A minibinder against a GIY-YIG nuclease family protein

The target is a GIY-YIG nuclease family protein from Flavobacteriaceae, or possibly one domain of it.

Target sequence: MKTLYILFSQSANQFYTGMTSDLEERLKKHRAGAYKNAFTKKAKDWEVVLKYHCLHTKDARYLEQFIKRMKSKKFISKVINDPEILTSILQNRF

Starting design: QEEEELKEIVYSAVSEYLRENPKEFAEKLLEGLKDEEKFKKLTKDLSEEQRERLEELAREVKEKGSEESVEKLREFIRENASESMLYSIQANL

Modelled complex:
């Protein structure tokens, strides 16, 4: 099972979208700067603003790619306030 | 109001992809129109005449890829696509 997650950094004024099987462990690594060349190294104040649980890795990966393709903070804000948008996206997939 | 804002956000993403990848967009759309289940999802809110026009416009983009053909298809989608149709298009790009 995989969790799609979105982080927000107030200092960077940016979102980060990712997926993981262990969100707690992943967050520790982001905050410690353990990922070489990671986008999240831009700041140390990343906070989780969305957790969305997926049964299948392919669904979490698809949603991650969808969110990244949208390139829209407004879209991300709407998803955070209404995670059922993600369910609708999966249901409209061919 | 939130529904219209979300629709416009998704439309903008669809429109950008179409302008950047016109023939690929058209090919994927036409493939969806040929599959009976995908056809239902893509066109449930369109009349038969609108469905025929959509297919015609997509074929023109696939064949020509011109700015004119792209703009016609883009405007058709803007004027006629429901939120559900826009999600179906964007989700399958």
């Amino acid at each position: 099972m995989k969790t799609l997650y979105i982080l927000f950094s107030q200092s960077a004024n940016q979102f980060y979208t990712g997926m993981t099987s262990d969100l707690e462990e992943r967050l520790k690594k982001h905050r410690a700067g353990a990922y070489k060349n990671a986008f999240t190294k831009k700041a140390k104040d990343w906070e989780v603003v969305l957790k969305y649980h997926c049964l299948h890795t392919k669904d979490a990966r698809y949603l991650e790619q969808f969110i990244k393709r949208m390139k829209s903070k407004k879209f991300i804000s709407k998803v955070i306030n209404d995670p059922e948008i993600l369910t609708s996206i999966l249901q409209n997939r061919f | 109001q939130e529904e219209e804002e979300l629709k416009e956000i998704v439309y903008s993403a669809v429109s950008e992809y179409l302008r950047e990848n016109p023939k690929e967009f058209a090919e994927k759309l036409l493939e969806g129109l040929k599959d009976e289940e995908k056809f239902k999802k893509l066109t449930k809110d369109l009349s038969e005449e609108q469905r025929e026009r959509l297919e015609e416009l997509a074929r023109e983009v696939k064949e020509k890829g011109s700015e004119e053909s792209v703009e016609k298809l883009r405007e058709f989608i803007r004027e006629n696509a429901s939120e559900s149709m826009l999600y179906s298009i964007q989700a399958n790009l």

The design is a helical minibinder of 93 residues. On its first helix, L6, I9 and A13 cover a patch formed by target M70, K74, F75, K78 and I85, and E5 makes a salt bridge with target K78. From its third helix, K38 and L42 flank the target's last residue, F94, while K41 hydrogen-bonds to the nearby target backbone. Its sixth helix, including Y87, Q90 and A91, lies against target Y62, F66, R69, M70, I89 and N92.

Nothing here has been measured in an experiment: all structures and outcomes are computational predictions. Each candidate carries a mutation in the binder and is compared with the incumbent, the best design so far.

1. L6Y is expected to hurt. The leucine nestles among target F75, K78 and I85, whereas the tyrosine variant cannot be placed on the target with confidence. A rigid ring with a polar hydroxyl may be too much for this largely greasy spot.

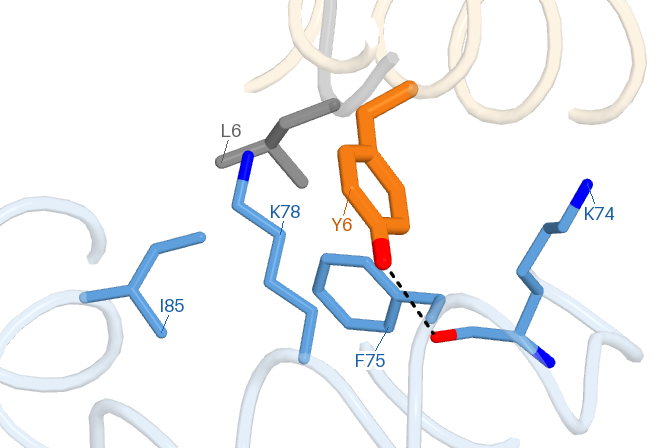
L6Y near target K74, F75, K78 and I85, with the old side chain gray, the new one orange and target residues blue. The close-ups each come from a single predicted structure, whose polar contacts are dashed; the text goes by what most predictions agree on, which may be fewer bonds.

2. With L42E, predicted binding is weaker. The leucine rests against target F94, and with glutamate the model finds no reliable arrangement of the complex. A charged carboxylate is probably a poor substitute for a hydrocarbon beside that ring.

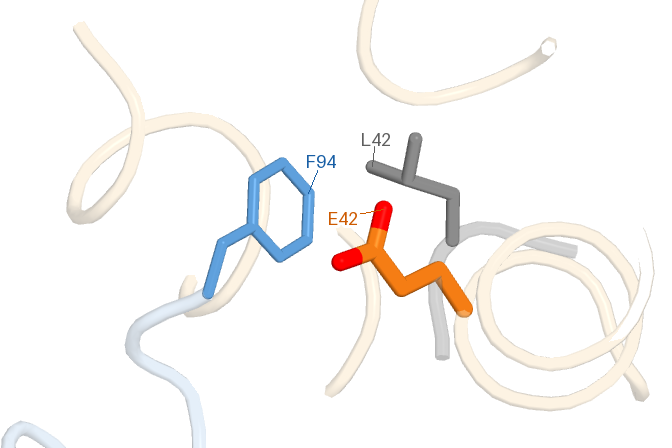
L42E near target F94, with the variant laid onto the earlier design's pose.

3. Q90M makes the design much more likely to bind, by the model. Methionine keeps the glutamine's contacts with target F66 and M70 and its backbone hydrogen bond to R69, and now lies against R69 as well. Trading an amide for a flexible, nonpolar side chain of similar length plausibly suits this hydrophobic surface. Elsewhere, binder V10 meets target F75, K41 meets target N92, and Y87 exchanges target N92 for F66, while L6 loses target K78. This candidate becomes the incumbent.

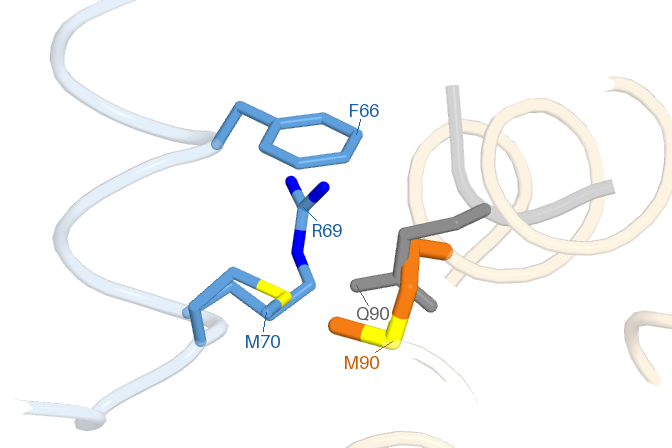
Q90M with target F66, R69 and M70.

4. V10Y is predicted to be very damaging. Valine touches target M70 and F75, and tyrosine keeps both while also reaching F66. Binder Y87 and A91 gain contacts too, though K41 loses target N92. Extra contacts need not mean a better fit, and the ring may crowd the space between the two proteins.

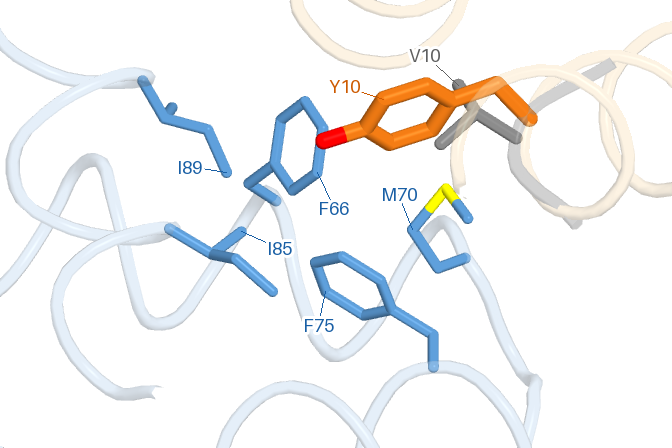
V10Y with target F66, M70, F75, I85 and I89.

5. L93P leaves the design less likely to bind, by the model. The binder's terminal leucine only grazes target R69, while proline sits more closely against it. Binder L6 regains target K78, but V10 loses target F75. Proline restricts the backbone and may disturb the end of the preceding helix, although the contacts give no clear cause.

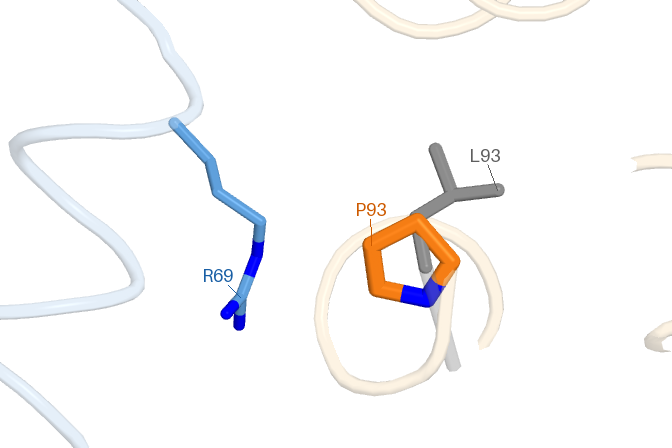
L93P beside target R69.

6. L42M is expected to hurt. Methionine still reaches target F94, but neighboring binder K41 loses its contact with target N92 and its hydrogen bond to the R93 backbone, and V10 loses target F75. Small gains at binder S88 and A91 do not appear to compensate. Taken with the glutamate result, this suggests that leucine's branched shape matters along with its nonpolar character.

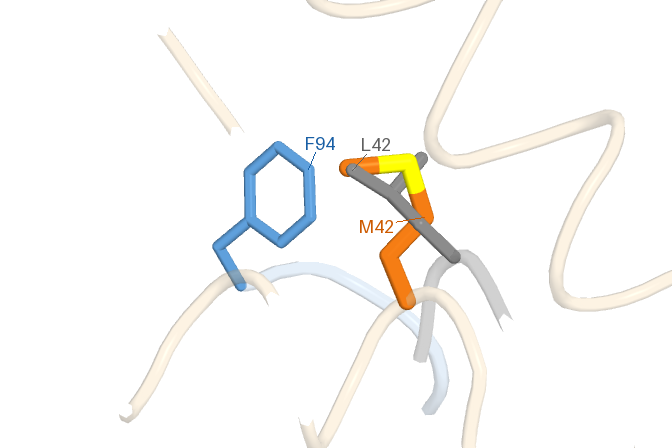
L42M beside target F94.

7. L93G gives much weaker predicted binding. Glycine forms a backbone hydrogen bond to target R69, which leucine hardly reaches, yet binder V10 loses target F75 and K41 loses target N92. Since proline also fares badly, leucine may help keep the end of the binder in shape, a role its sparse target contact would not reveal.

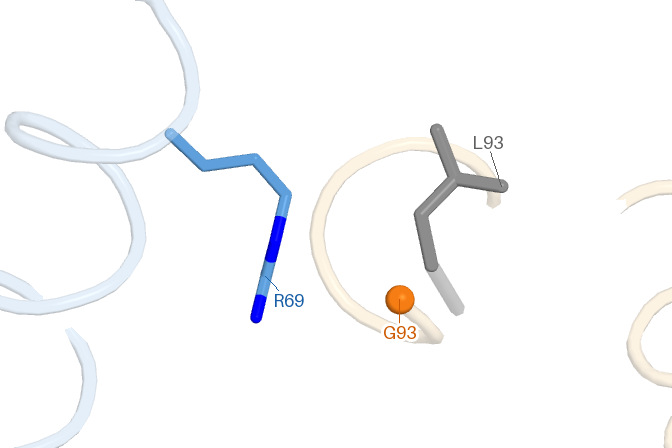
L93G beside target R69.

8. E2V is predicted to be damaging. Both side chains merely brush target K78, and the one change elsewhere is a new hydrogen bond from binder S88 to the backbone of target N92. The contacts do not account for the loss, but glutamate may attract the lysine even at a distance.

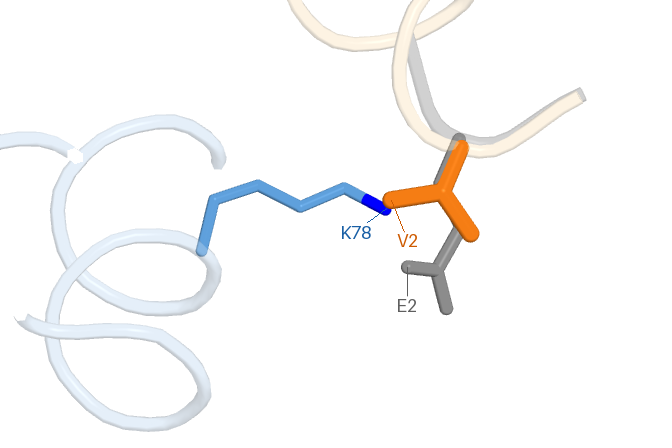
E2V near target K78.

9. V10W makes binding far less likely, by the model. Where valine fits against target M70 and F75, tryptophan leaves the complex without a dependable predicted structure. As with tyrosine, the ring is probably too large for the room available.

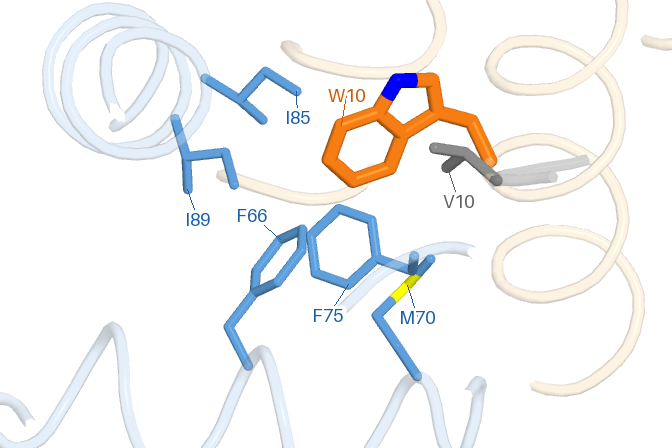
V10W with target F66, M70, F75, I85 and I89.

10. I9Q is expected to hurt badly. Isoleucine lies across target K74, F75 and K78, and the glutamine variant has no trustworthy placement. Lysines have long hydrocarbon stems, so together with the phenylalanine they can offer a nonpolar surface that an amide would suit poorly.

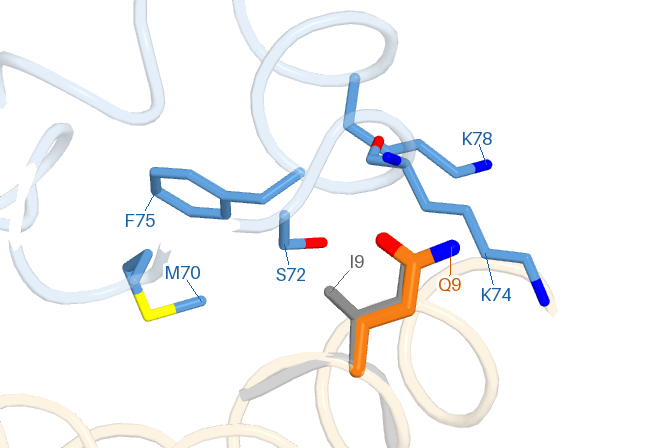
I9Q with target M70, S72, K74, F75 and K78, the variant laid onto the earlier design's pose.

11. With A91R, predicted binding is far weaker. Alanine tucks between target Y62 and F94, but with arginine the model cannot settle on how the proteins meet. A long, charged side chain probably lacks room here, and its positive charge would lie near target R69.

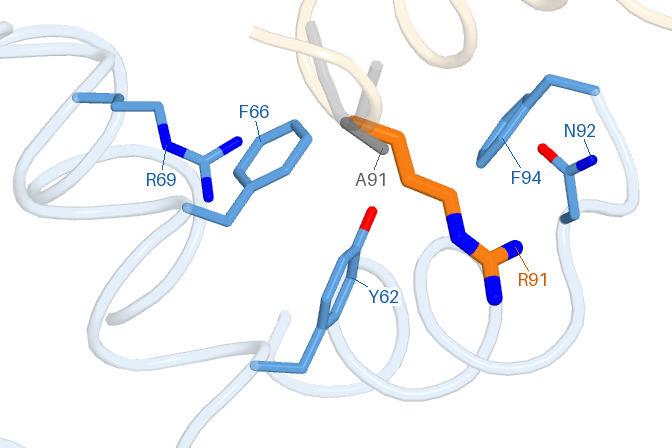
A91R with target Y62, F66, R69, N92 and F94.

12. A91F is predicted to be strongly damaging. Phenylalanine keeps alanine's contact with target Y62 but gives up F94. Binder V10 also loses target F75 and K41 loses target N92, while Y87 gains that asparagine. Because a charged and a nonpolar replacement both fare so poorly, size is the likelier problem.

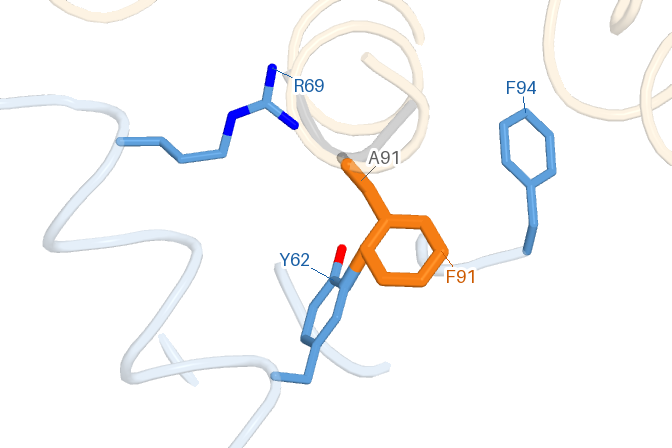
A91F with target Y62, R69 and F94.

13. E2I yields weaker predicted binding. Isoleucine, like glutamate, stays at the fringe of target K78. Binder S88 gains a hydrogen bond to the target N92 backbone, and V10 loses target F75. Isoleucine and valine both remove a negative charge and are less suited to a helix than glutamate, and either effect could contribute.

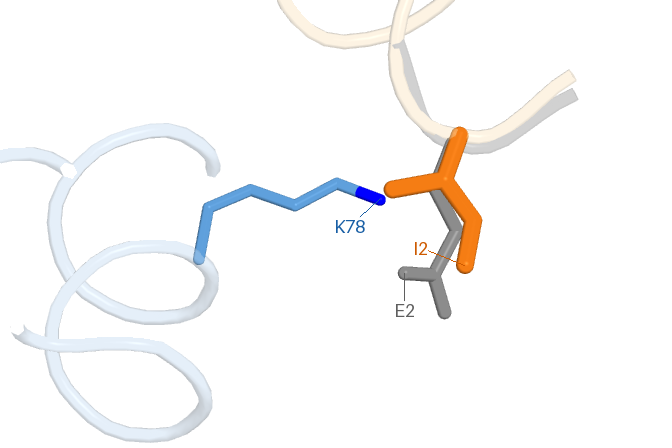
E2I near target K78.

14. I9E is expected to do serious harm. Isoleucine's contacts with target K74, F75 and K78 give way to a complex that the model cannot place reliably. Glutamate might seem a natural partner for the lysines, but it fares poorly just as glutamine does. This position appears to need nonpolar packing more than an opposite charge.

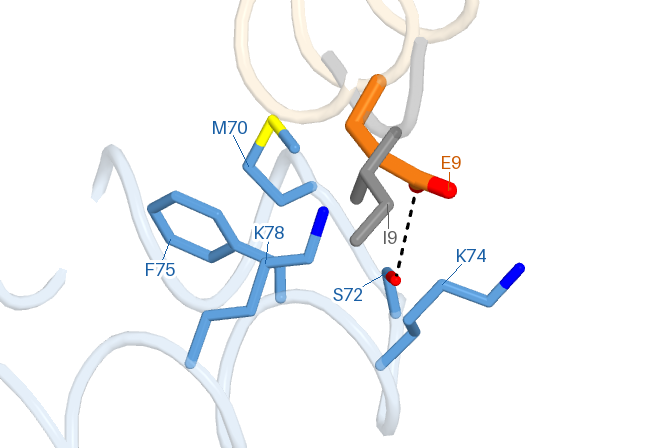
I9E with target M70, S72, K74, F75 and K78.

15. V10T makes the design much less likely to bind, by the model. Threonine keeps valine's contact with target M70 but loses F75. Binder S88 also loses target F94, despite gaining a hydrogen bond, and L6 and Y87 pick up contacts. Threonine is nearly valine's shape, with a hydroxyl in place of a methyl, so together with the aromatic variants it suggests that this position needs to be both small and nonpolar.

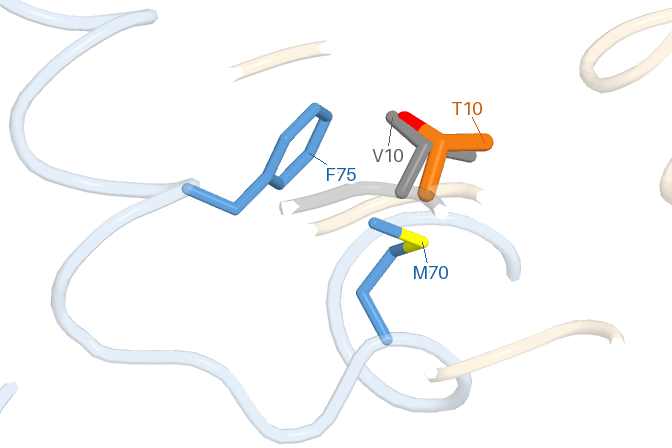
V10T with target M70 and F75.

16. L6F is predicted to be highly damaging. In the incumbent, leucine fits against target F75 and I85, whereas phenylalanine leaves the position of the binder uncertain. This ring has no hydroxyl, so aromatic bulk or shape is the more plausible explanation for both it and the earlier tyrosine.

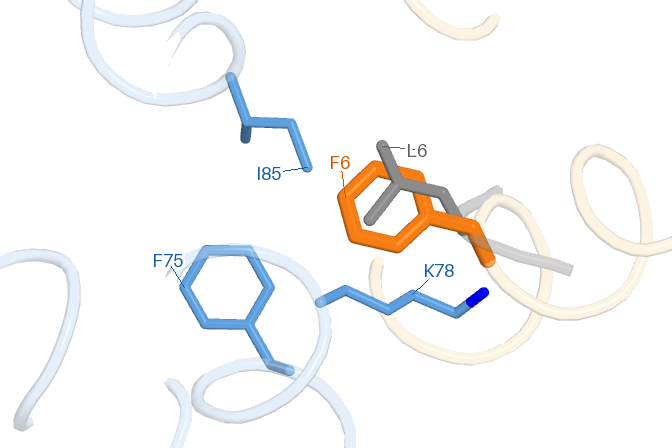
L6F with target F75, K78 and I85.

17. A26G is predicted to be advantageous. Neither residue makes steady contact with the target from this position in the binder's second helix. Elsewhere, binder Y87 gains target S88 and N92, and binder S88 hydrogen-bonds to the target N92 backbone, while I9 loses target K78 and V10 loses target M70 and F75. Removing a methyl may let the helices settle differently, but these mixed changes do not explain the gain. This candidate becomes the incumbent.

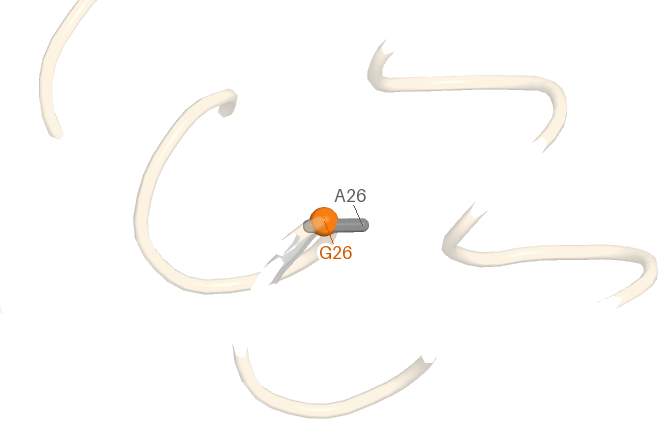
A26G, with the old binder laid onto the new pose and no target residue close enough to be drawn.

The best design overall is Q90M+A26G. Its predicted binding is far stronger than that of the starting design, and the model is confident in its interface.

Final design: QEEEELKEIVYSAVSEYLRENPKEFGEKLLEGLKDEEKFKKLTKDLSEEQRERLEELAREVKEKGSEESVEKLREFIRENASESMLYSIMANL

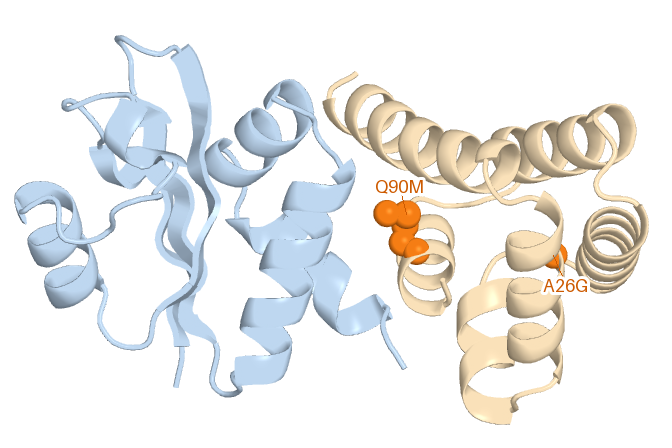
The whole final complex, with the target pale blue, the binder pale orange and the side chains that differ from the start shown as orange spheres.

For this target, the predictions favor closely fitted, nonpolar side chains at the heart of the interface. Methionine at binder position 90, against target F66 and R69, gives the largest predicted gain. On the first helix they favor leucine at 6 and isoleucine at 9 around target F75, with A13 covering target M70. Valine is preferred at 10 over larger and more polar choices, even though its direct contacts fade in the final model. Around target F94, they favor leucine at binder position 42 and a small alanine at 91.

Polar contacts line the edges. In the final model, binder E2 and E5 form salt bridges with target K78, and binder K41 and S88 hydrogen-bond to the backbone of the target's tail. Binder Y87 spans target F66, S88, I89 and N92. Of these binder residues only E2 is varied, so the preferences at the other positions remain open. Glycine at 26 is favored over alanine, apparently for an indirect reason.

The predictions argue against aromatic rings at binder positions 6, 10 and 91, arginine at 91, polar side chains at 9 and 10, and glutamate or methionine at 42. They also disfavor valine or isoleucine in place of E2, and proline or glycine in place of the terminal L93.